What a PEGA domain asks of a nanobody: a worked interface

The most distinctive residue of this site is an aspartate on a target loop, a negative charge beside strands lined mostly with valine and threonine. A binder has to satisfy that charge and also cover the oily and weakly polar surface next to it. The target is a PEGA domain-containing protein from Sorangium cellulosum, and the binder is a nanobody of 113 residues. Every structure and every binding outcome below is computed by a prediction model; none has been measured at the bench.

Target sequence: MAAAAAARGAEAVEAVEKKPQEAPKVSVVIASDPPDATVSWKGTTLGKTPLKTELPVGTQVVVVSRSGSFDETIMLTLTPDESVERSVKLRPTN
Starting nanobody: QVQLQESGGGLVQAGGSLRLSCAASGNIRSIYNLGWYRQAPGKEREFVAAIDSGGRKFYADSVKGRFTISRDNAKNTVYLQMNSLKPEDTAVYYCASFRVDYWGQGTQVTVSS

In silico complex, binder last:
Amino acid sequence: MAAAAAARGAEAVEAVEKKPQEAPKVSVVIASDPPDATVSWKGTTLGKTPLKTELPVGTQVVVVSRSGSFDETIMLTLTPDESVERSVKLRPTN
Amino acid sequence: QVQLQESGGGLVQAGGSLRLSCAASGNIRSIYNLGWYRQAPGKEREFVAAIDSGGRKFYADSVKGRFTISRDNAKNTVYLQMNSLKPEDTAVYYCASFRVDYWGQGTQVTVSS
């Protein structure tokens, strides 16, 4: 059980069936140049690029970050029938 | 420690306006990747608007042209100006970092028809 779940406060960790209906999820691939960058979503680390993950349909904002580079923010518009791939070029801070 | 405190919510008639504030306590850099999410009853939290470290602004399609996000670095505060409000905008609005797991407690916005 991740202690980080408590820091999100408003999201319920719930074993009971009465939770809000979850939006459908779609496959997303996020890649970067250079690779091995951290992908964050709603403050949570999802993994490192190249990353295959699932995100809910709708508008989603993710951050791709890597030491020595500026963060890159990506806005994704996700629809139920489409997997999405995005690649970003990271800019060095020097 | 970073704390985020929302204010400015309330009850407003359709077509009206509200301005939400998110005050951050802590390092000024803590406001550089802040945004607004909202949660209506029975729904998951959805993205509304964000302003990134470079000052780029991002909006969900449902709010474009009606909502404006801005940042005041001197006050460590991010704002959401909400105009032309609709009943479907009714939700608890949360200020949050989209890079690091910091969330406010939420402020209720209710738009009556």
């Amino acid at each position: 059980m991740a202690a980080a779940a408590a820091a999100r406060g408003a999201e319920a960790v719930e074993a009971v069936e009465k939770k809000p209906q979850e939006a459908p999820k779609v496959s997303v691939v996020i890649a970067s140049d250079p690779p091995d960058a951290t992908v964050s979503w709603k403050g949570t680390t999802l993994g490192k690029t190249p990353l295959k993950t699932e995100l809910p349909v709708g508008t989603q904002v993710v951050v791709v970050s890597r030491s020595g580079s500026f963060d890159e923010t990506i806005m994704l518009t996700l629809t139920p029938d489409e997997s999405v791939e995005r690649s970003v070029k990271l800019r060095p801070t020097n | 420690q970073v704390q985020l405190q929302e204010s400015g919510g309330g009850l407003v008639q359709a077509g009206g306006s509200l301005r939400l504030s998110c005050a951050a306590s802590g390092n000024i850099r803590s406001i550089y990747n802040l945004g607004w999410y909202r949660q209506a009853p029975g729904k998951e939290r959805e993205f509304v608007a964000a302003i990134d470290s470079g000052g780029r602004k991002f909006y969900a399609d449902s709010v474009k042209g009606r909502f404006t996000i801005s940042r005041d670095n001197a006050k460590n505060t991010v704002y959401l100006q909400m105009n032309s409000l609709k009943p479907e905008d009714t939700a608890v609005y949360y200020c949050a970092s989209f890079r690091v797991d910091y969330w406010g407690q939420g402020t209720q916005v209710t738009v009556s028809s």

Numbers run sequentially along each chain. The aspartate is the target's Asp71. In the starting model, the binder's Arg99, in CDR3, forms a salt bridge with it and also rests against the target's Val63. Beside it in CDR3, Phe98 covers the target's Val61, Val63 and Thr73, and both Phe98 and Asp101 make backbone-to-backbone hydrogen bonds with the target's Gly43. From CDR2, Asp52 sits against Thr73, while Phe58 covers Thr73 and Met75. The binder's framework helps as well: Phe47 lies on the target's Thr59 and Val61, Tyr37 on Lys42, and Glu44 bonds to the backbone of Ala23 despite having the like-charged Glu22 close by.

Each mutant below is made from the working design, meaning the best one so far, and is compared with it.

Problem: If we introduced D52Y in CDR2, should we expect the binder to improve?
Solution: No, a large decline is expected, and the working design stays as it was. Asp52 had been in contact with the target's Thr73; the model finds no reliable position for Tyr52. The change swaps a small, charged side chain for a bulky aromatic one, so a poor fit in size or the lost charge may be to blame.

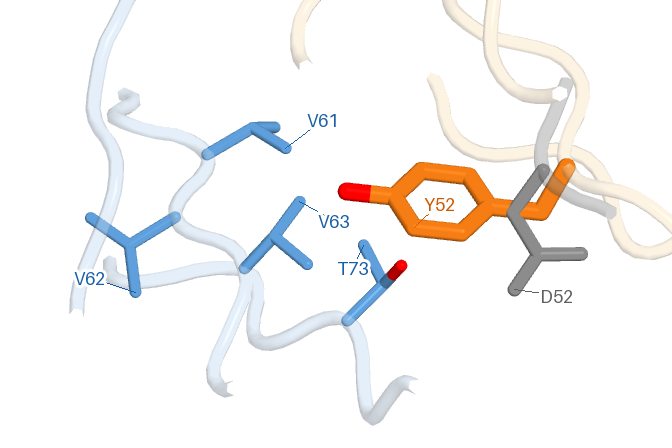
Close-up of D52Y laid onto the earlier design's pose, with the old side chain gray, the new one orange and the target's Val61, Val62, Val63 and Thr73 blue. In every panel, a dashed line is a polar contact in that particular model; the description keeps to bonds found in a majority of the models.

Problem: I wonder if you could help me understand the effect of R56E+V100T, one change in CDR2 and one in CDR3, on how well the binder recognises the target.
Solution: Recognition is predicted to suffer badly, and neither change is kept. Arg56 had only grazed the target's Glu72 and Thr73, and Val100 had only grazed Gly43; neither replacement is placed with confidence. A glutamate facing Glu72 would set like charges against each other, a plausible cause, but the mutant cannot separate the two changes.

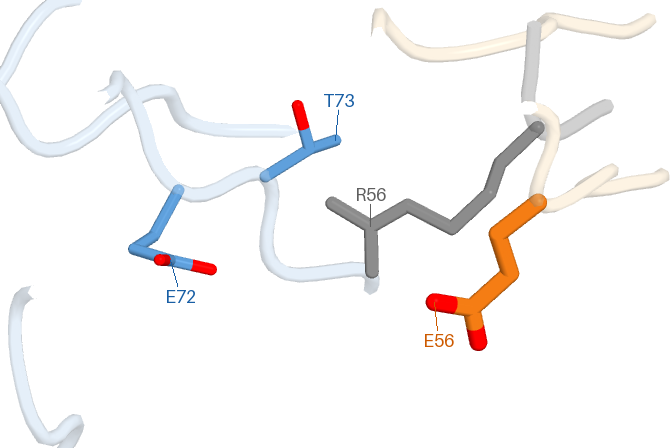
Close-up of R56E, with the target's Glu72 and Thr73 drawn.

Problem: Does D52S+S97Q, in CDR2 and CDR3, reduce the binder's affinity for the target?
Solution: Yes, the predicted affinity drops sharply, and the working design is unchanged. Asp52 loses its settled contact with the target's Thr73, since Ser52 has no dependable placement. Nor does Gln97, where Ser97 had lightly touched Lys42 and Gly43. Serine is small and uncharged, which may leave too little at position 52, though the second change could share the blame.

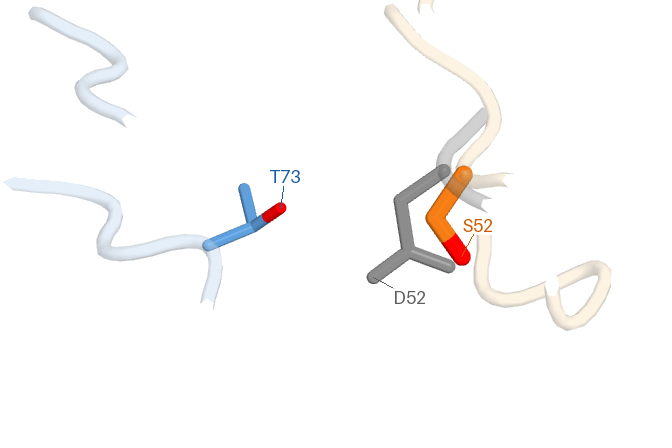
Close-up of D52S laid onto the earlier design's pose, with the target's Thr73 drawn.

Problem: Is the R99N variant, changed in CDR3, worse at binding than the running best?
Solution: Yes, it is predicted to be far worse, so Arg99 stays. Asn99 still lies against the target's Val63 and hydrogen-bonds to Asp71, but the salt bridge is gone. The likely reason is charge: asparagine is neutral and cannot balance the aspartate as arginine does.

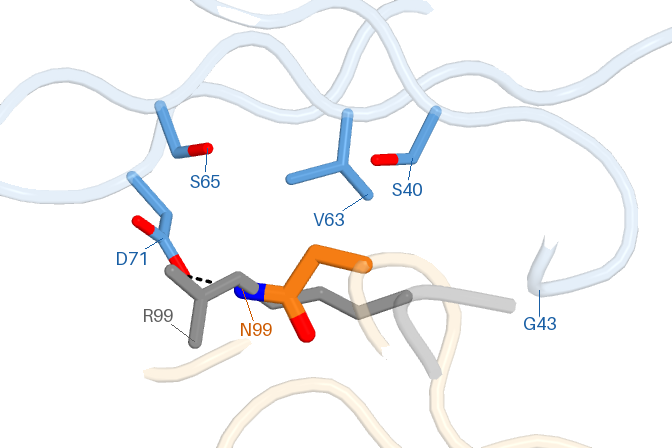
Close-up of R99N, with the target's Ser40, Gly43, Val63, Ser65 and Asp71 drawn.

Problem: Does R56N+V100I, in CDR2 and CDR3, make this binder a weaker binder of the target?
Solution: Yes, much weaker by prediction, and both changes are dropped. The light contacts of Arg56 with the target's Glu72 and Thr73, and of Val100 with Gly43, give way to side chains the model cannot place securely. Asn56 lacks the positive charge that could favor Glu72. That may matter, but Ile100 arrived at the same time.

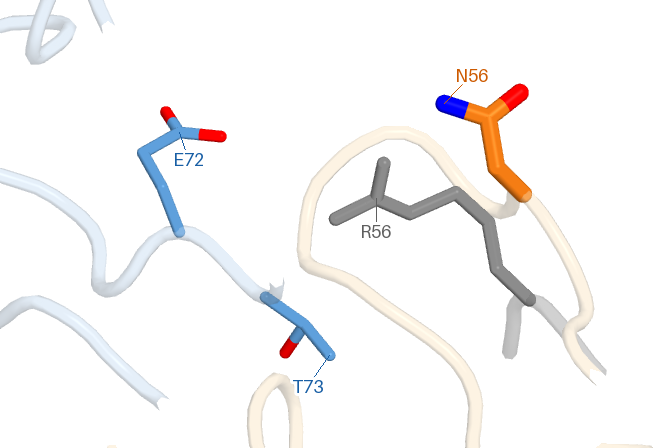
Close-up of R56N, with the target's Glu72 and Thr73 drawn.

Problem: Evaluate F58L, in CDR2: better binder, worse binder, or equivalent?
Solution: A worse binder, with a large predicted loss, so Phe58 remains. The phenylalanine had covered the target's Thr73 and Met75; Leu58 has no trustworthy position there. Leucine is also oily, so the missing aromatic ring is the likelier reason.

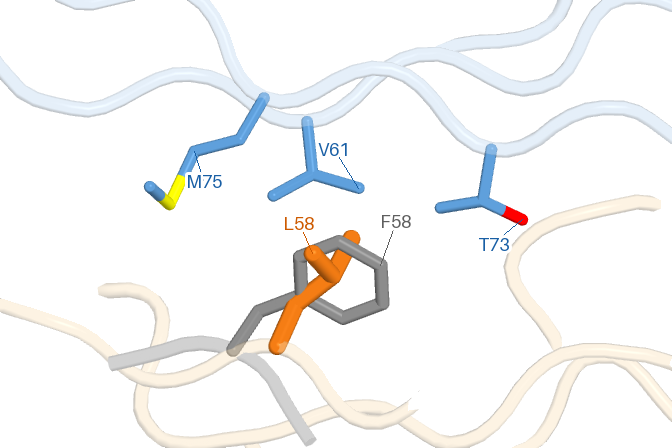
Close-up of F58L, with the target's Val61, Thr73 and Met75 drawn.

Problem: If we introduced F58S+F98L, in CDR2 and CDR3, should we expect the binder to improve?
Solution: No, a steep decline is expected, and the working design still has both phenylalanines. Phe58 had covered the target's Thr73 and Met75, while Phe98 had covered Val61, Val63 and Thr73 and bonded through its backbone to Gly43. Neither new residue is modelled with confidence. Small, polar serine is a poor stand-in for an aromatic ring, but this pair alone cannot say which change does the harm.

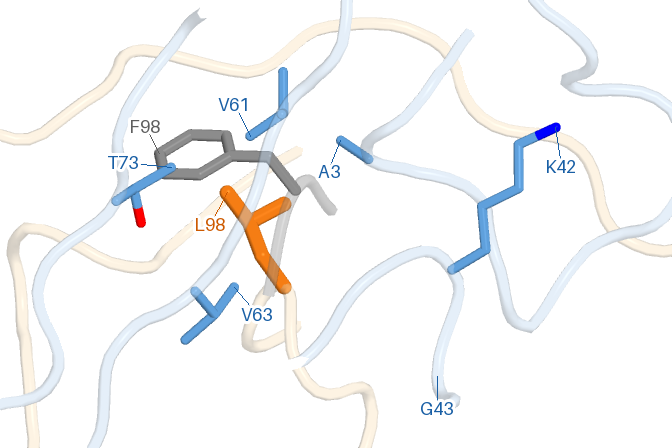
Close-up of F98L, with the target's Ala3, Lys42, Gly43, Val61, Val63 and Thr73 drawn.

Problem: I wonder if you could help me understand the effect of F98K+V100A, both in CDR3, on how well the binder recognises the target.
Solution: Recognition is predicted to suffer heavily, and neither change is carried forward. Phe98's cover over the target's Val61, Val63 and Thr73 is no longer reliably modelled, nor is Val100's slight touch on Gly43. A charged lysine is a poor match for valines, which probably counts against it, though Ala100 may contribute.

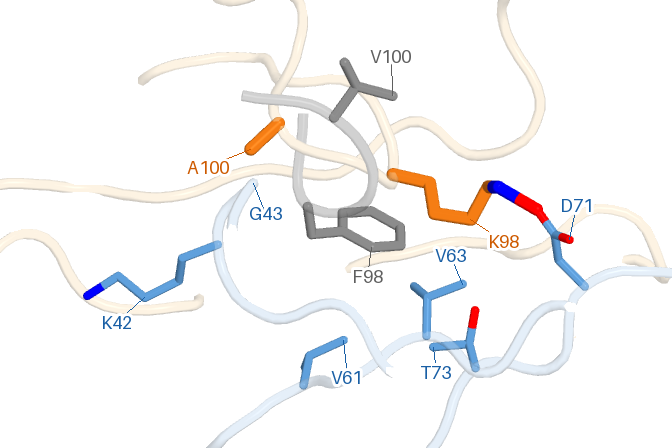
Close-up of F98K+V100A, with the target's Lys42, Gly43, Val61, Val63, Asp71 and Thr73 drawn.

Problem: Does D52E+F58W, both in CDR2, reduce the binder's affinity for the target?
Solution: Yes, the predicted affinity falls by a large margin, and the working design is still the starting one. Yet the local contacts largely survive: Glu52 hydrogen-bonds to the target's Thr73, and Trp58 covers Thr73 and Met75 as Phe58 did. Elsewhere, Phe98 loses its contact with Val63. Both new side chains are larger, which may disturb the fit, but the contacts do not fully explain so big a loss.

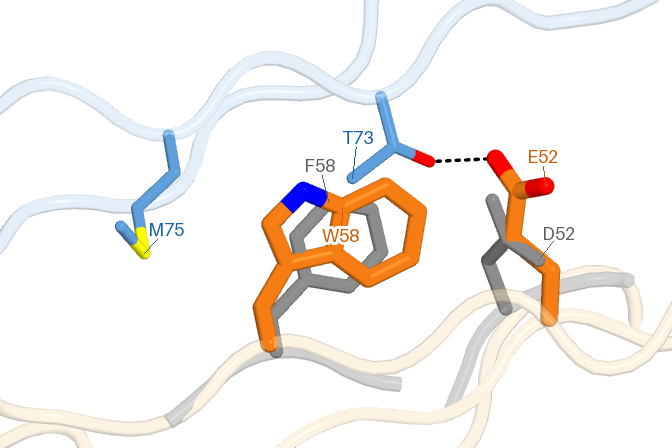
Close-up of D52E+F58W, with the target's Thr73 and Met75 drawn.

Problem: Is the G54P+D101G variant, changed in CDR2 and CDR3, worse at binding than the running best?
Solution: No, it is predicted to be better, and both changes enter the working design. Position 54 has no steady target contact before or after. Gly101 keeps the backbone-to-backbone hydrogen bond that Asp101 made with the target's Gly43, a bond that does not need the aspartate side chain. The contacts do not show where the gain comes from, or which change supplies it.

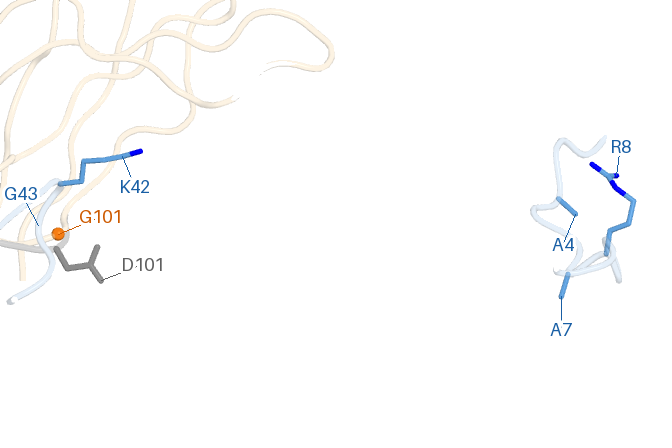
Close-up of D101G, with the target's Ala4, Ala7, Arg8, Lys42 and Gly43 drawn.

Problem: Does F58A+F98L, in CDR2 and CDR3, make this binder a weaker binder of the target?
Solution: Yes, far weaker by prediction, and neither change is kept. Ala58 has no steady contact where Phe58 covered the target's Thr73 and Met75. Leu98 still touches Val63 but loses Val61 and the backbone bonding to Gly43. The binder's Tyr32 gains contact with Asp71 and Asn33 a hydrogen bond to Thr73, while Glu44 loses Glu22 and Arg99 loses Val63. Alanine is probably too small to replace the ring at position 58.

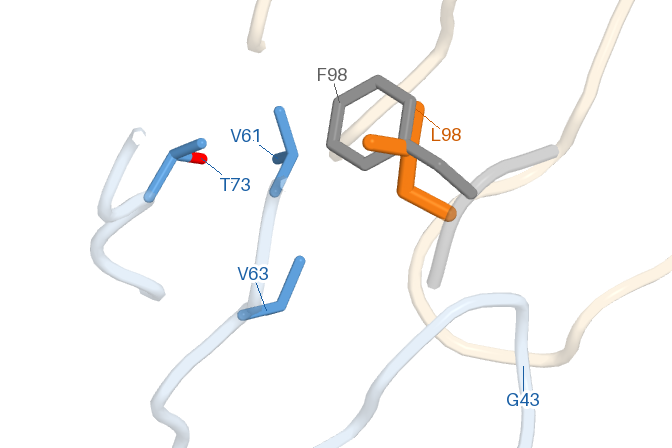
Close-up of F98L, with the target's Gly43, Val61, Val63 and Thr73 drawn.

Problem: Evaluate D52N+R99G, in CDR2 and CDR3: better binder, worse binder, or equivalent?
Solution: A much worse binder, according to the prediction, so Asp52 and Arg99 stay. In the current working design, Arg99 bridges to the target's Asp71, lies on Val63 and hydrogen-bonds to Ser65. Gly99 has no side chain to do any of this, a likely cause of the loss. Asn52 is not confidently placed against Thr73 either, so its share is unknown.

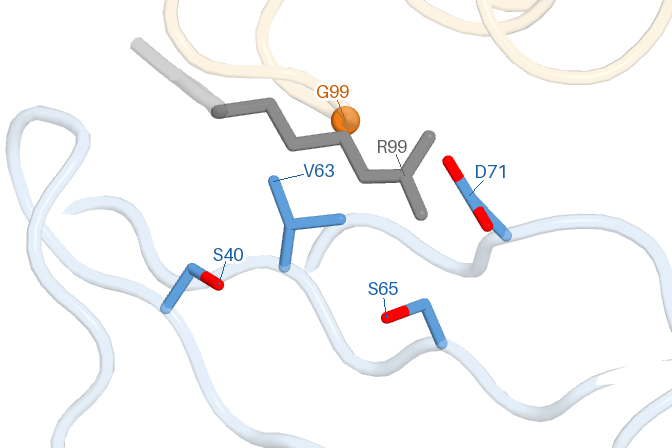
Close-up of R99G, with the target's Ser40, Val63, Ser65 and Asp71 drawn.

Problem: If we introduced R99L in CDR3, should we expect the binder to improve?
Solution: No, a severe decline is expected, and Arg99 is retained. Its links to the target's Asp71, Ser65 and Val63 are replaced by a leucine with no secure placement. Leucine could suit the valine but offers no charge to the aspartate, which is probably what costs it.

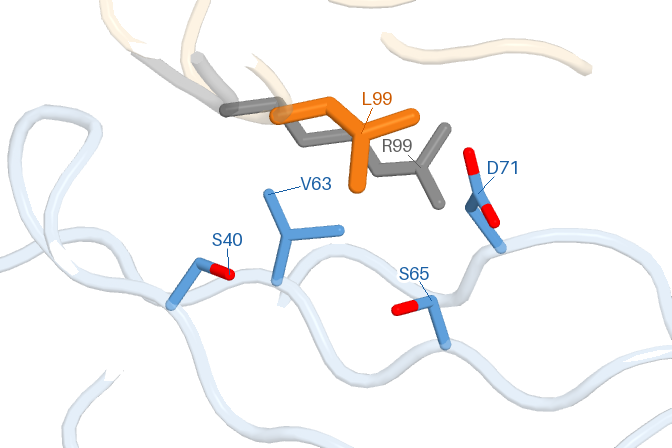
Close-up of R99L, with the target's Ser40, Val63, Ser65 and Asp71 drawn.

Problem: I wonder if you could help me understand the effect of R99N, now retried in the improved working design, on how well the binder recognises the target.
Solution: Recognition is again predicted to suffer greatly, and the change is rejected. Asn99 keeps only its contact with the target's Val63; the salt bridge to Asp71 and the hydrogen bond to Ser65 both disappear. As before, the missing positive charge is the likely reason.

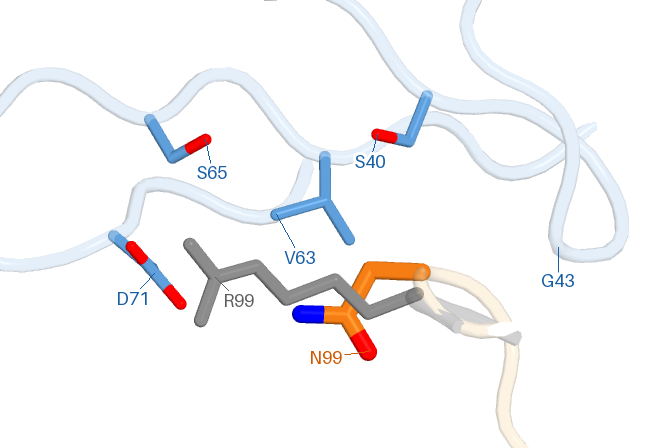
Close-up of R99N in the later working design, with the target's Ser40, Gly43, Val63, Ser65 and Asp71 drawn.

Problem: Does F98L, made on its own in CDR3, reduce the binder's affinity for the target?
Solution: No, it is predicted to raise it, and Leu98 joins the working design. Leu98 keeps the backbone bonding to the target's Gly43 and the contact with Val63, giving up Val61. The binder's Asn33 gains a hydrogen bond to Asp71. Leucine is smaller but still oily, which may be enough beside a valine. Since F58A+F98L failed in this same background, the harm there appears to depend on F58A.

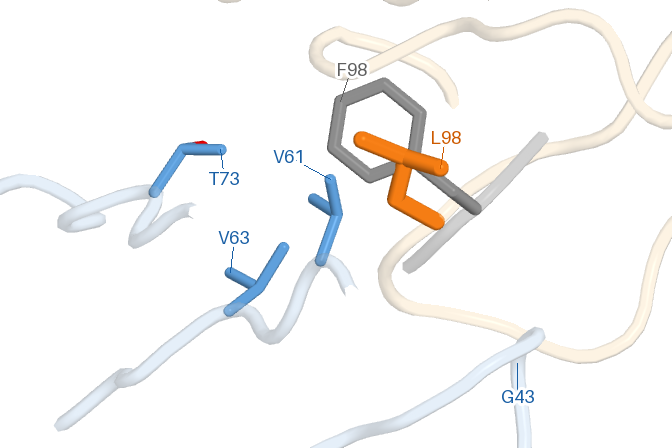
Close-up of F98L, with the target's Gly43, Val61, Val63 and Thr73 drawn.

Problem: Is the R29L+R99K variant, changed in CDR1 and CDR3, worse at binding than the running best?
Solution: No, it is predicted to be better, and both changes are adopted. Lys99 reproduces Arg99's contacts: the salt bridge with the target's Asp71, the packing against Val63 and a hydrogen bond from its own backbone to Ser40. Lysine keeps the positive charge, which probably explains why it is tolerated. Position 29 has no steady target contact in either version, so the contacts do not reveal the source of the gain.

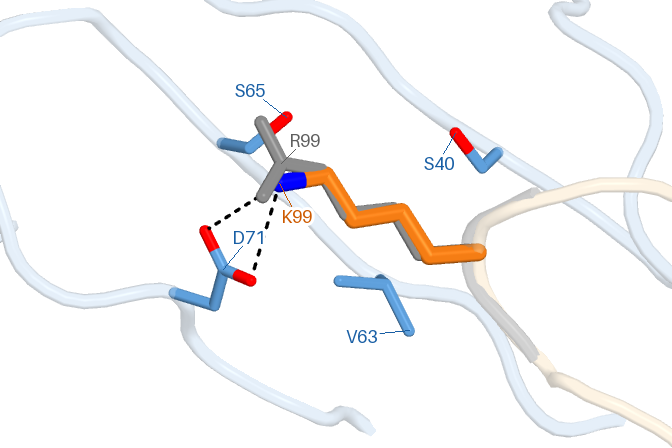
Close-up of R99K, with the target's Ser40, Val63, Ser65 and Asp71 drawn.

This last mutant is the best design overall, predicted to be far better than the start. It carries R29L, G54P, F98L, R99K and D101G.

Final nanobody: QVQLQESGGGLVQAGGSLRLSCAASGNILSIYNLGWYRQAPGKEREFVAAIDSPGRKFYADSVKGRFTISRDNAKNTVYLQMNSLKPEDTAVYYCASLKVGYWGQGTQVTVSS

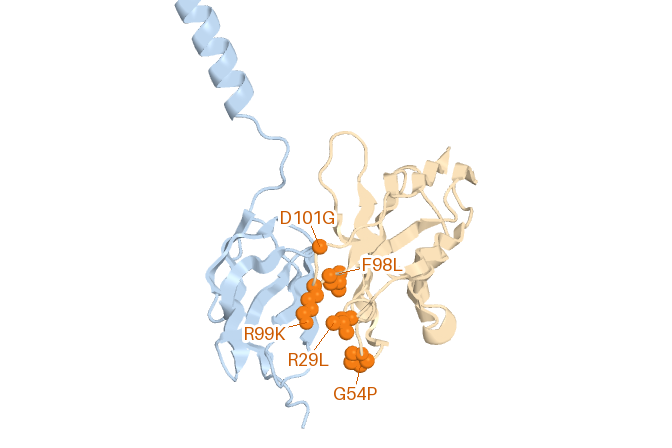
The whole final complex, with the target pale blue, the binder pale orange and the side chains that differ from the start shown as orange spheres.

What does this target want from a binder? The predictions favor a positive side chain at position 99 to meet the target's Asp71. Arginine and lysine both serve, while asparagine and leucine each fail alone and glycine fails in company. At position 58 they favor phenylalanine over the target's Thr73 and Met75. Leucine fails alone, and serine, alanine and tryptophan fail only in pairs, so the verdict on tryptophan is open.

At position 98 they favor an oily side chain that reaches Val63 while the backbone holds Gly43. Leucine does this well in the improved background, and lysine is best avoided, with the caution that it was paired with V100A. At position 52 they favor keeping aspartate by Thr73: tyrosine fails alone, and serine, glutamate and asparagine fail alongside other changes. Arg56, which forms a salt bridge with the target's Glu72 in the final model, also looks worth keeping, though its replacements were always paired with changes at Val100.

Glycine at position 101 is compatible with the backbone bond to Gly43. The benefits seen with changes at 29, 54 and 101 cannot be assigned to any one of them, so they are better treated as leads to test singly than as rules.